Antibody Fv variants against a reactive intermediate/imine deaminase

The target is a reactive intermediate/imine deaminase from Actinomycetes.

Target sequence: MSISDGPLFPPAVRAGEFVYVSGQASVDETGAIVPGTFAEEMHRSIENVRRVLEAKGLTLSDVVKVNAYVHDPADLAEYNRLYPTYFPWPRPARTTITSCLTDAIKFELDVVAHPSRR

Starting antibody, numbered sequentially along each chain: VH: EVQLVESGGGLVQPGGSLRLSCAASGFTFSRYHFSWVRQAPGKGPEWVANIYARNGYKHYVDSVKGRFTISRDNAKNSLYLQMNSLRAEDTAVYYCARLSETGLGWDYWGQGTLVTVSS VL: DIQMTQSPSSLSASVGDRVTVTCRASEFNGALTNWYQQKPGKAPKVLIYATSILQSGVPSRFSGSGSGTDFTLTISSLQPEDFATYYCQQVDQEIFTFGQGTKLEIK

The two are predicted to dock like this:
């Protein structure tokens, strides 16, 4: 398998101490879309972020910024209700944009993380 | 191998106090969130309190607010529950439990320590 | 707070049977459901995470499904070691809630 056929972008980029995670949606290990309820797609998308961060020695607790993408504005209430489970206090800074995804995907996010200095 | 070991349970009179401890090993303690979860005899589990890794934020079930204090000592890989003004309904086995990284529930539990509140 | 109601409260089944346990949330909240197995004298052990994801090391005869307010745990072919009490659990608005349990007896 040729390296020249690799992806257009990496899962994450480290710049100084910050790690910038590329957008993650509800996909399996092969990159195939795994459709579900909004909650299921949100969970899988965030689990995919967690896996990318784990490869960099970081956890969801190290996230300082979330950029979230919610396809259907009607899902915003559910998104906000589920969100604190994944990003408890103190929460990262957050931006949410709606109506920006294809019909195949209900939720996507990208994050910026910084190692905790405890 | 992940291990969580509770201690400090015992018999105490109503209005009394106890301090529970949980010693953790086999993982980087400071990276994880923890809970105390209790189970009264013959009943299902009940979540009691959380403490989070990043800044030590704490969160409690309403029935224990103002009476119980969760704390952690990352240098000692230890979690604590200070229980004051104990009531008969606080009688339970108390488990130390590690929250999963997504926060939906717990991936590892200790063996539990029994607290009995009785005259 | 969300209440989680399990049914049945107890059941008896034979080795090889297909067993289904249900869990109902008192209102729709969008939350995913975890399932735990607890044997006498032991702490609970997670089986199913996020409604349908099998925890690593858990036999494939266990499966979970559900949406809305109704969730199920299924054991496709009951084994003697599956004697236990099963609990569902959700987190909603940072409050963790368990069902009251289903005791499974092998007979």
């Amino acid at each position: 398998m040729s390296i020249s056929d690799g992806p257009l972008f990496p899962p994450a980029v480290r710049a100084g101490e910050f790690v910038y995670v590329s957008g993650q949606a509800s996909v399996d290990e092969t990159g195939a879309i795994v459709p579900g309820t909004f909650a299921e797609e949100m969970h899988r998308s965030i689990e995919n972020v967690r896996r990318v961060l784990e490869a960099k020695g970081l956890t969801l607790s190290d996230v300082v910024k979330v950029n979230a993408y919610v396809h259907d504005p009607a899902d915003l209430a559910e998104y906000n209700r589920l969100y604190p489970t994944y990003f408890p206090w103190p929460r990262p800074a957050r931006t949410t944009i709606t109506s920006c995804l294809t019909d195949a995907i209900k939720f996507e996010l990208d994050v910026v993380a910084h190692p905790s200095r405890r | 191998e992940v291990q969580l070991v509770e201690s400090g349970g015992g018999l105490v009179q109503p209005g009394g106090s106890l301090r529970l401890s949980c010693a953790a090993s086999g993982f980087t303690f400071s990276r994880y969130h923890f809970s105390w979860v209790r189970q009264a005899p013959g009943k299902g589990p009940e979540w009691v309190a959380n403490i989070y890794a990043r800044n030590g934020y704490k969160h409690y079930v309403d029935s224990v607010k103002g009476r119980f204090t969760i704390s952690r000592d990352n240098a000692k890989n230890s979690l604590y529950l200070q229980m004051n003004s104990l009531r008969a309904e606080d009688t339970a086995v108390y488990y130390c439990a590690r929250l999963s990284e997504t926060g939906l529930g717990w991936d590892y539990w200790g063996q539990g320590t029994l607290v009995t509140v009785s005259s | 707070d969300i209440q989680m109601t399990q049914s049945p409260s107890s059941l008896s089944a034979s080795v090889g049977d297909r067993v289904t346990v249900t869990c109902r949330a008192s209102e729709f909240n969008g939350a995913l459901t975890n399932w735990y197995q607890q044997k006498p004298g032991k702490a609970p052990k997670v089986l199913i995470y996020a409604t349908s994801i099998l925890q690593s090391g858990v036999p494939s005869r266990f499966s979970g499904s559900g949406s809305g307010t109704d969730f199920t745990l299924t054991i496709s072919s009951l084994q003697p070691e599956d004697f236990a009490t099963y609990y569902c659990q959700q987190v909603d608005q940072e409050i963790f809630t368990f069902g009251q349990g289903t005791k499974l007896e092998i007979k």

All structures and binding effects described here are predictions from computer-built interfaces, and none is a measurement.

1. What does light Tyr49Pro do to the starting design? Result: Predicted affinity is much lower, and the starting design remains the parent. This framework tyrosine rests against target His43, and with proline the model finds no reliable binding arrangement. Proline removes the aromatic ring and restricts the backbone, either of which could be responsible.

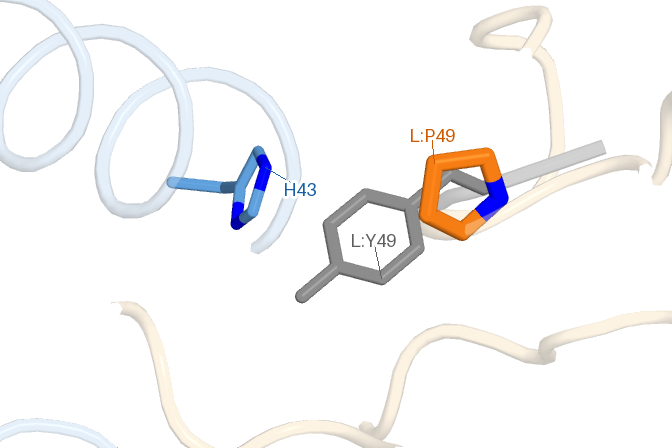
Light Tyr49Pro beside target His43, with the old side chain in gray, the new one in orange and the target in blue, as in all the close-ups. Dashes in these pictures mark polar contacts in a single prediction; some don't hold up in repeat predictions, and the text doesn't count them.

2. How does light Asp92His in CDR-L3 fare? Result: The variant is predicted to bind worse and is dropped. Aspartate forms a salt bridge with target Arg81, whereas the mostly neutral histidine keeps no consistent contact. Light Glu27 and Asn29 also lose their hold on Arg81, suggesting that Asp92 steadies this whole cluster.

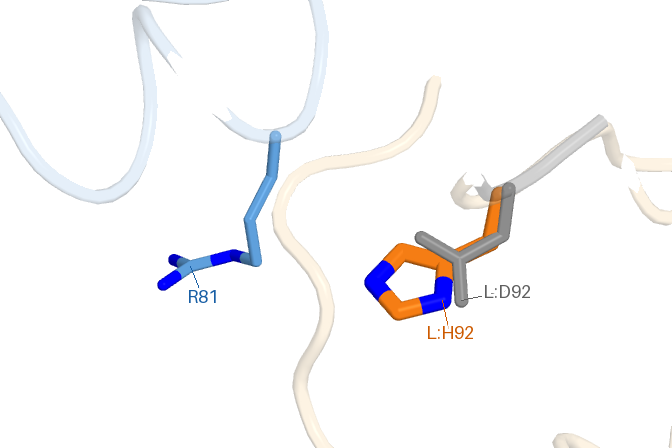
Light Asp92His near target Arg81.

3. What happens with heavy Asn55Arg/light Ile53Phe? Result: The pair is inferior by the score, so the parent stays. In CDR-H2, arginine lies against target Pro90 just as asparagine does. In CDR-L2, isoleucine only grazes target His43, while phenylalanine packs against His43 and Arg44. Heavy Glu101 also reaches target Thr59. These added contacts do not explain the decline.

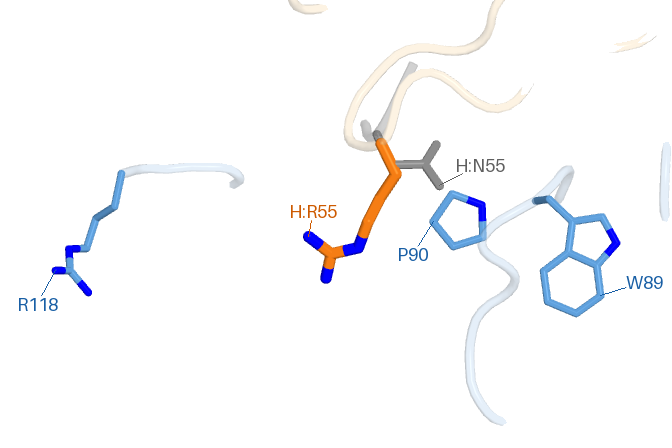
Heavy Asn55Arg with target Trp89, Pro90 and Arg118.

4. What is the effect of light Tyr49Arg? Result: The variant is expected to be a weaker binder and is set aside. Tyrosine's contact with target His43 disappears, and arginine finds no lasting partner. Together with the proline variant, this suggests that an aromatic ring suits the position, although here the predicted loss is smaller.

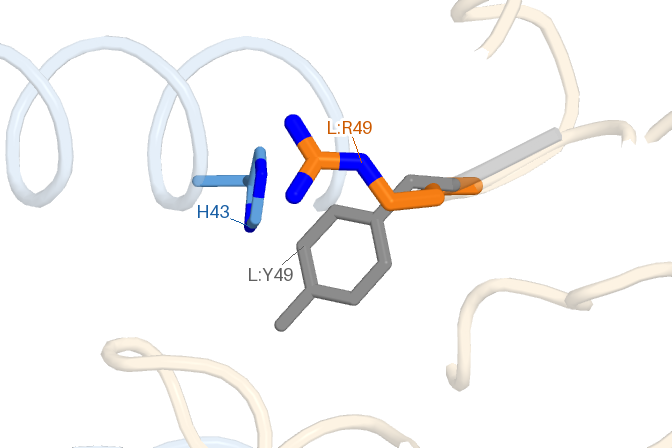
Light Tyr49Arg next to target His43.

5. How does heavy Arg54Trp/Thr102Ile compare with the parent? Result: It comes out behind in the prediction and is not kept. At CDR-H2 position 54, a hydrogen bond to the backbone of target Ser61 gives way to packing against Pro90, Ser116 and Arg118. In CDR-H3, isoleucine retains threonine's contacts with target His43 and Tyr86 and adds Ile46 and Arg50. Light Asp92 also packs against target Arg81. The larger side chains may fit awkwardly despite touching more, but neither can be blamed individually.

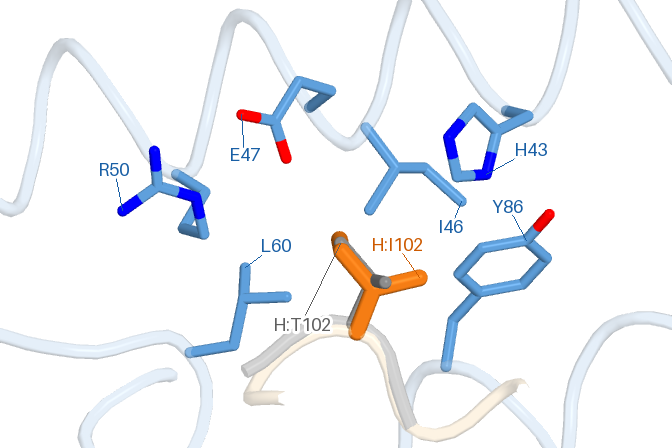
Heavy Thr102Ile among target His43, Ile46, Glu47, Arg50, Leu60 and Tyr86.

6. What follows from light Asp92Glu? Result: The variant is predicted to bind far worse, leaving the parent unchanged. Aspartate pairs with target Arg81, but with glutamate the complex cannot be modelled with confidence. Since the charge is the same and the side chain is just one methylene longer, this site probably depends on reach and geometry as well as charge.

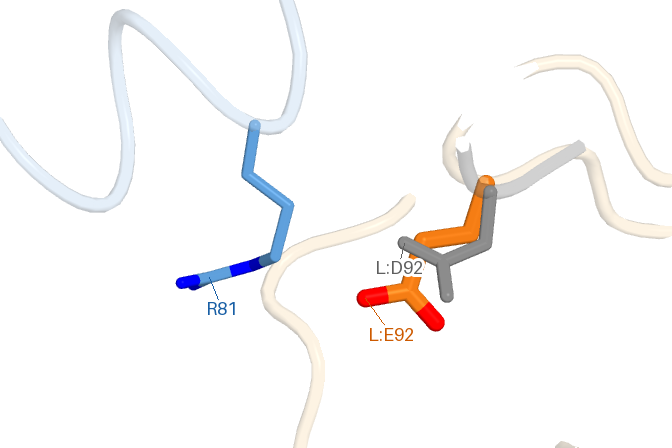
Light Asp92Glu alongside target Arg81.

7. What about heavy Arg54Ala/Tyr57Asp, both in CDR-H2? Result: Predicted affinity falls steeply, and the pair is discarded. In the parent, Arg54 hydrogen-bonds to the backbone of target Ser61, and Tyr57 leans on target Trp89. The variant has no dependable pose. A small, charged aspartate is plausibly a poor partner for tryptophan, though this variant cannot separate the two mutations.

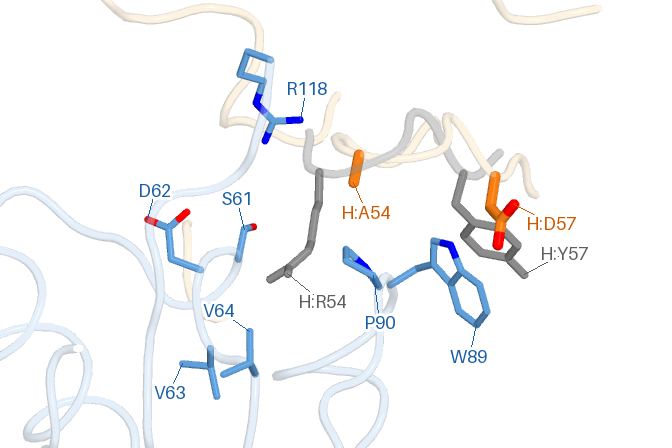
Heavy Arg54Ala/Tyr57Asp near target Ser61, Asp62, Trp89, Pro90 and Arg118.

8. How does heavy Gly103Tyr/light Asn29Glu turn out? Result: It is markedly inferior by the score, and the parent stands. Gly103 in CDR-H3 skims target Thr85, while Asn29 in CDR-L1 lies against target Arg81. After the mutations, the antibody's placement is uncertain. Tyrosine may be too bulky for the glycine's space, or glutamate may be repelled by light Glu27 and Asp92, which already engage Arg81.

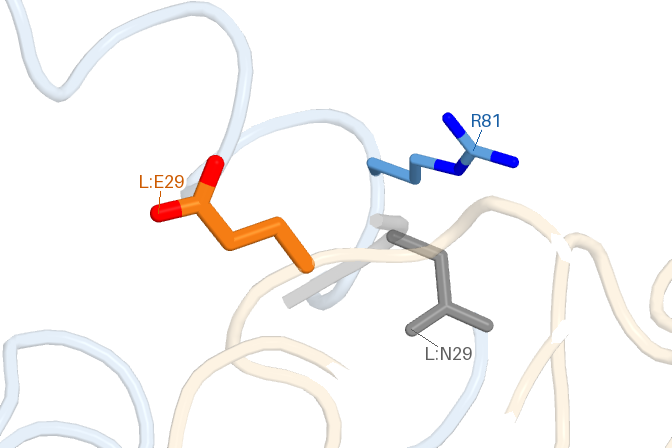
Light Asn29Glu near target Arg81, with the variant laid onto the parent's pose.

9. What does heavy Thr102Ile/light Leu32Ile do? Result: A much weaker binder is expected, so neither mutation is retained. The parent's Thr102 contacts target His43 and Tyr86, and its Leu32 in CDR-L1 sits on the target helix at Ala39, Glu40 and His43. No convincing complex emerges for the variant. Ile102 still allows a pose in variant 5, which casts suspicion on Ile32 and its branch near the backbone, without proving the case.

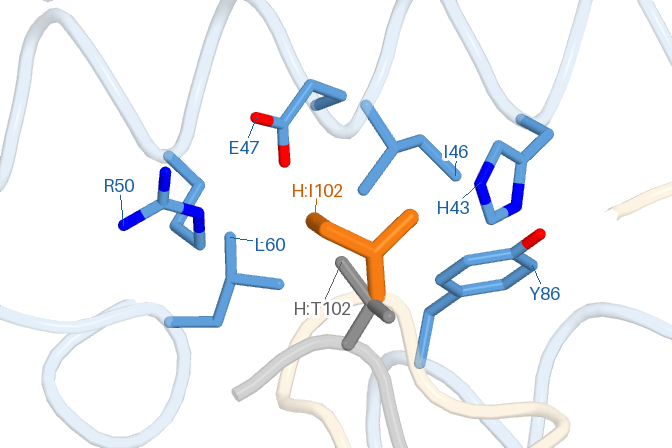
Heavy Thr102Ile with target His43, Ile46, Glu47, Arg50, Leu60 and Tyr86.

10. What is the outcome of heavy Arg54Ala/Glu101Gln? Result: The variant is predicted to bind better and becomes the parent. Alanine gives up the hydrogen bond to target Ser61 and just brushes Pro90. In CDR-H3, glutamine loses glutamate's salt bridge to target Arg50 but still packs there and also touches Thr59. Removing charges may lower the cost of shedding water on binding, though the credit cannot be divided. Ala54 is tolerated here, which points toward Asp57 as the difficulty in variant 7.

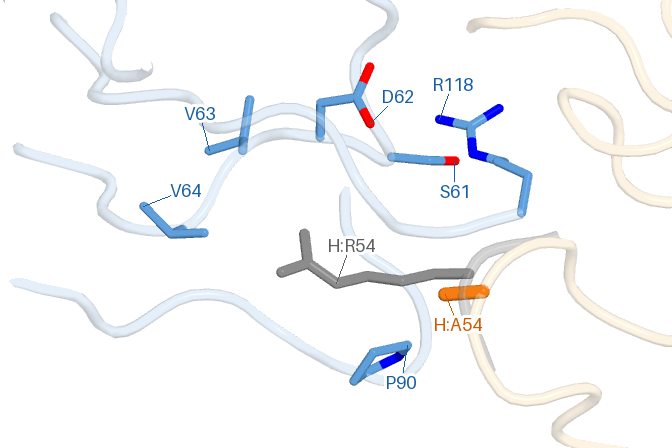
Heavy Arg54Ala near target Ser61, Asp62, Pro90 and Arg118.

11. How does light Ile53Phe fare alone on this parent? Result: Predicted affinity is lower, and isoleucine stays. As in variant 3, a glancing contact with target His43 becomes packing against His43 and Arg44. This time light Tyr49 loses its own contact with His43, so the new ring may be displacing a more useful one.

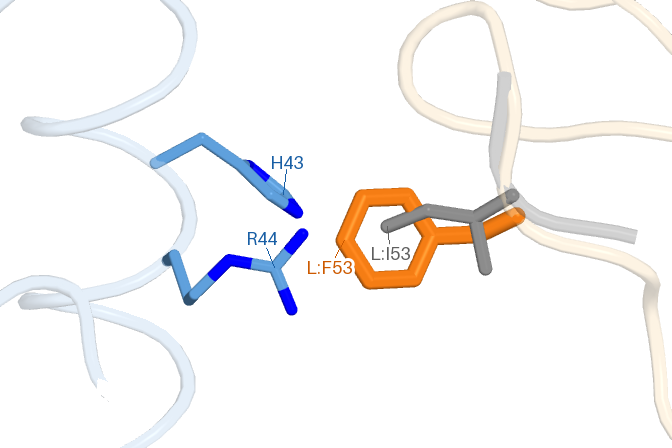
Light Ile53Phe beside target His43 and Arg44.

12. What happens with heavy Arg31His in CDR-H1? Result: The variant comes out ahead in the prediction and takes over as parent. Arginine hydrogen-bonds to the backbone of target Gly57 but presses against target Arg118, another positive charge. Histidine instead packs against Thr59 and Arg118 and hydrogen-bonds to the latter. Relief of charge repulsion is a likely reason for the gain. Elsewhere, heavy Gln101 gains a hydrogen bond to target Arg50, and light Phe28 meets target Glu78.

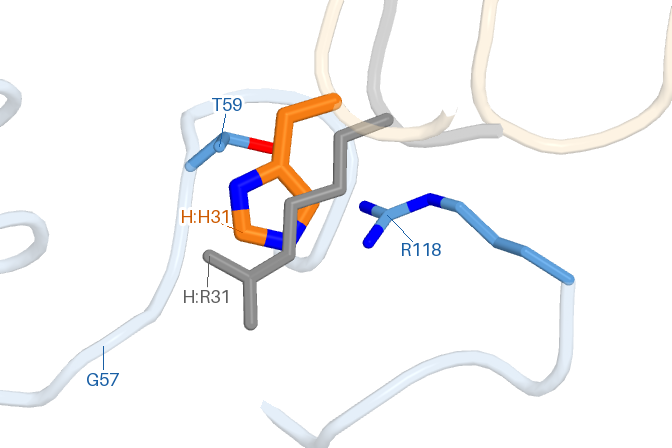
Heavy Arg31His with target Gly57, Thr59 and Arg118.

13. Where does heavy Thr102Val/light Glu94Leu land? Result: It is superior by the score, and both mutations pass into the new parent. Valine, similar in shape to threonine but without the hydroxyl, keeps the contacts with target His43, Glu47 and Tyr86. In CDR-L3, leucine gives up glutamate's salt bridge to target Arg91, stays against Pro84 and adds Pro88. Nonpolar side chains plausibly suit these ring-lined surfaces, but neither mutation is tested alone.

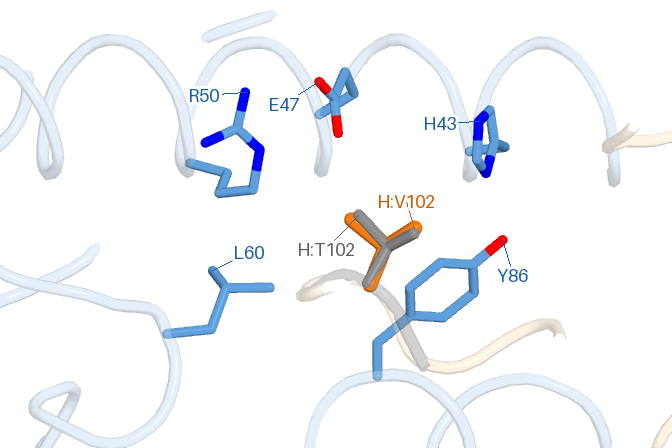
Heavy Thr102Val among target His43, Glu47, Arg50, Leu60 and Tyr86.

14. What does light Phe28Asn/Leu32Pro do in CDR-L1? Result: The variant is predicted to bind far worse and is dropped. In the parent, Phe28 makes only faint contact with target Glu78 and Arg81, while Leu32 covers Ala39, Glu40 and His43. The model cannot settle on a pose for the variant. Losing leucine is a plausible cause, as in variant 9, though both variants carry a second mutation.

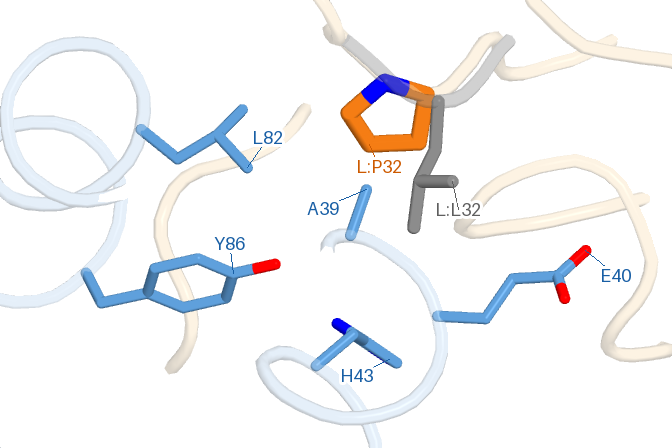
Light Leu32Pro near target Ala39, Glu40, His43, Leu82 and Tyr86.

15. How does heavy Gly103Pro/Leu104Ile in CDR-H3 compare? Result: Predicted affinity is essentially unchanged, and the parent is kept. Glycine grazes target Thr85, and proline grazes both Thr85 and Tyr86. Isoleucine preserves leucine's packing against target His43 and extends it to Thr85 and Tyr86. The loop appears to accept this compact pair, but the extra contact brings no clear benefit.

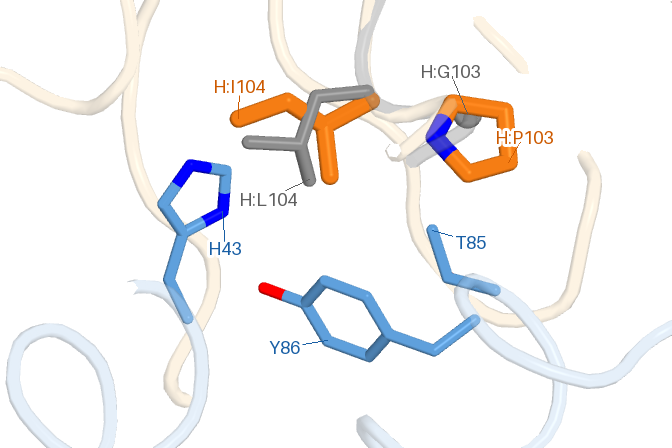
Heavy Gly103Pro/Leu104Ile beside target His43, Thr85 and Tyr86.

16. What comes of heavy Ala54Val/light Ala50Trp? Result: The variant falls far behind in the prediction and is not adopted. Heavy Ala54 sits against target Pro90, and light Ala50 in CDR-L2 against target His43. With both enlarged, no trustworthy pose remains. Tryptophan may overcrowd the surroundings of His43, although a contribution from valine cannot be excluded.

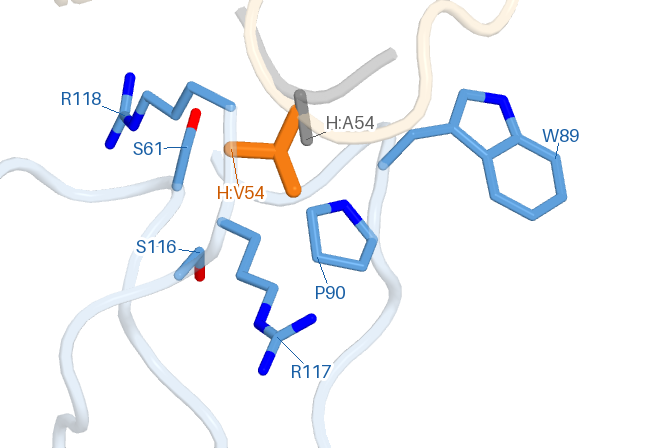
Heavy Ala54Val near target Ser61, Trp89, Pro90, Ser116 and Arg118.

The best design overall is variant 13, which carries heavy Arg31His/Arg54Ala/Glu101Gln/Thr102Val and light Glu94Leu. Its interface is modelled with confidence, and it is predicted to bind far better than the starting antibody.

Final sequence: VH: EVQLVESGGGLVQPGGSLRLSCAASGFTFSHYHFSWVRQAPGKGPEWVANIYAANGYKHYVDSVKGRFTISRDNAKNSLYLQMNSLRAEDTAVYYCARLSQVGLGWDYWGQGTLVTVSS VL: DIQMTQSPSSLSASVGDRVTVTCRASEFNGALTNWYQQKPGKAPKVLIYATSILQSGVPSRFSGSGSGTDFTLTISSLQPEDFATYYCQQVDQLIFTFGQGTKLEIK

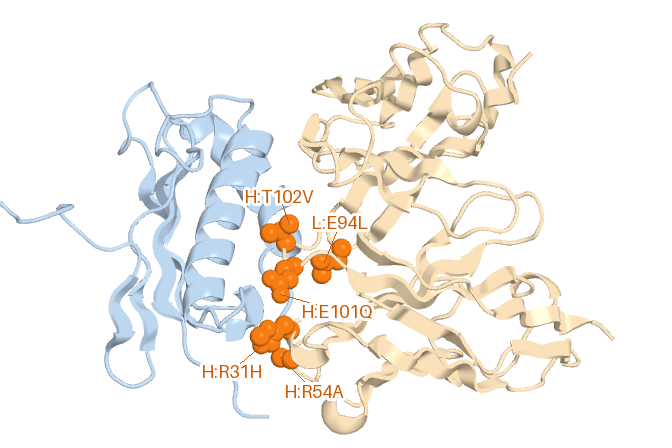
The whole final complex, with the target in pale blue, the antibody in pale orange and side chains that differ from the start as orange spheres.

What does this target want from a binder? The predictions favor close-fitting nonpolar side chains around target His43, supplied by light Leu32 and Ala50 and heavy Val102 and Leu104. They also favor keeping light Tyr49, although its contact is not evident in the final model. At target Arg81, they favor the short acidic side chain of light Asp92, accompanied by Glu27 and Asn29.

Along target Pro84 to Pro90, the preferred design offers nonpolar and aromatic surfaces: light Val91 on Thr85, light Leu94 on Pro84 and Pro88, heavy Tyr52 on Pro88, heavy Tyr57 on Trp89 and the small heavy Ala54 on Pro90. Largely neutral polar residues complete the interface, with heavy Gln101 hydrogen-bonded to target Arg50 and heavy His31 against target Thr59.

The predictions argue against arginine at heavy 31 near target Arg118, phenylalanine at light 53, and the tested replacements of light Tyr49 and Asp92. Paired mutations also suggest caution in changing light Leu32 or heavy Tyr57, or placing large rings at light 50 or heavy 103. Added contacts often bring no predicted gain, and some salt bridges can be given up, so the fit of each side chain appears to matter more than how much of the target it touches.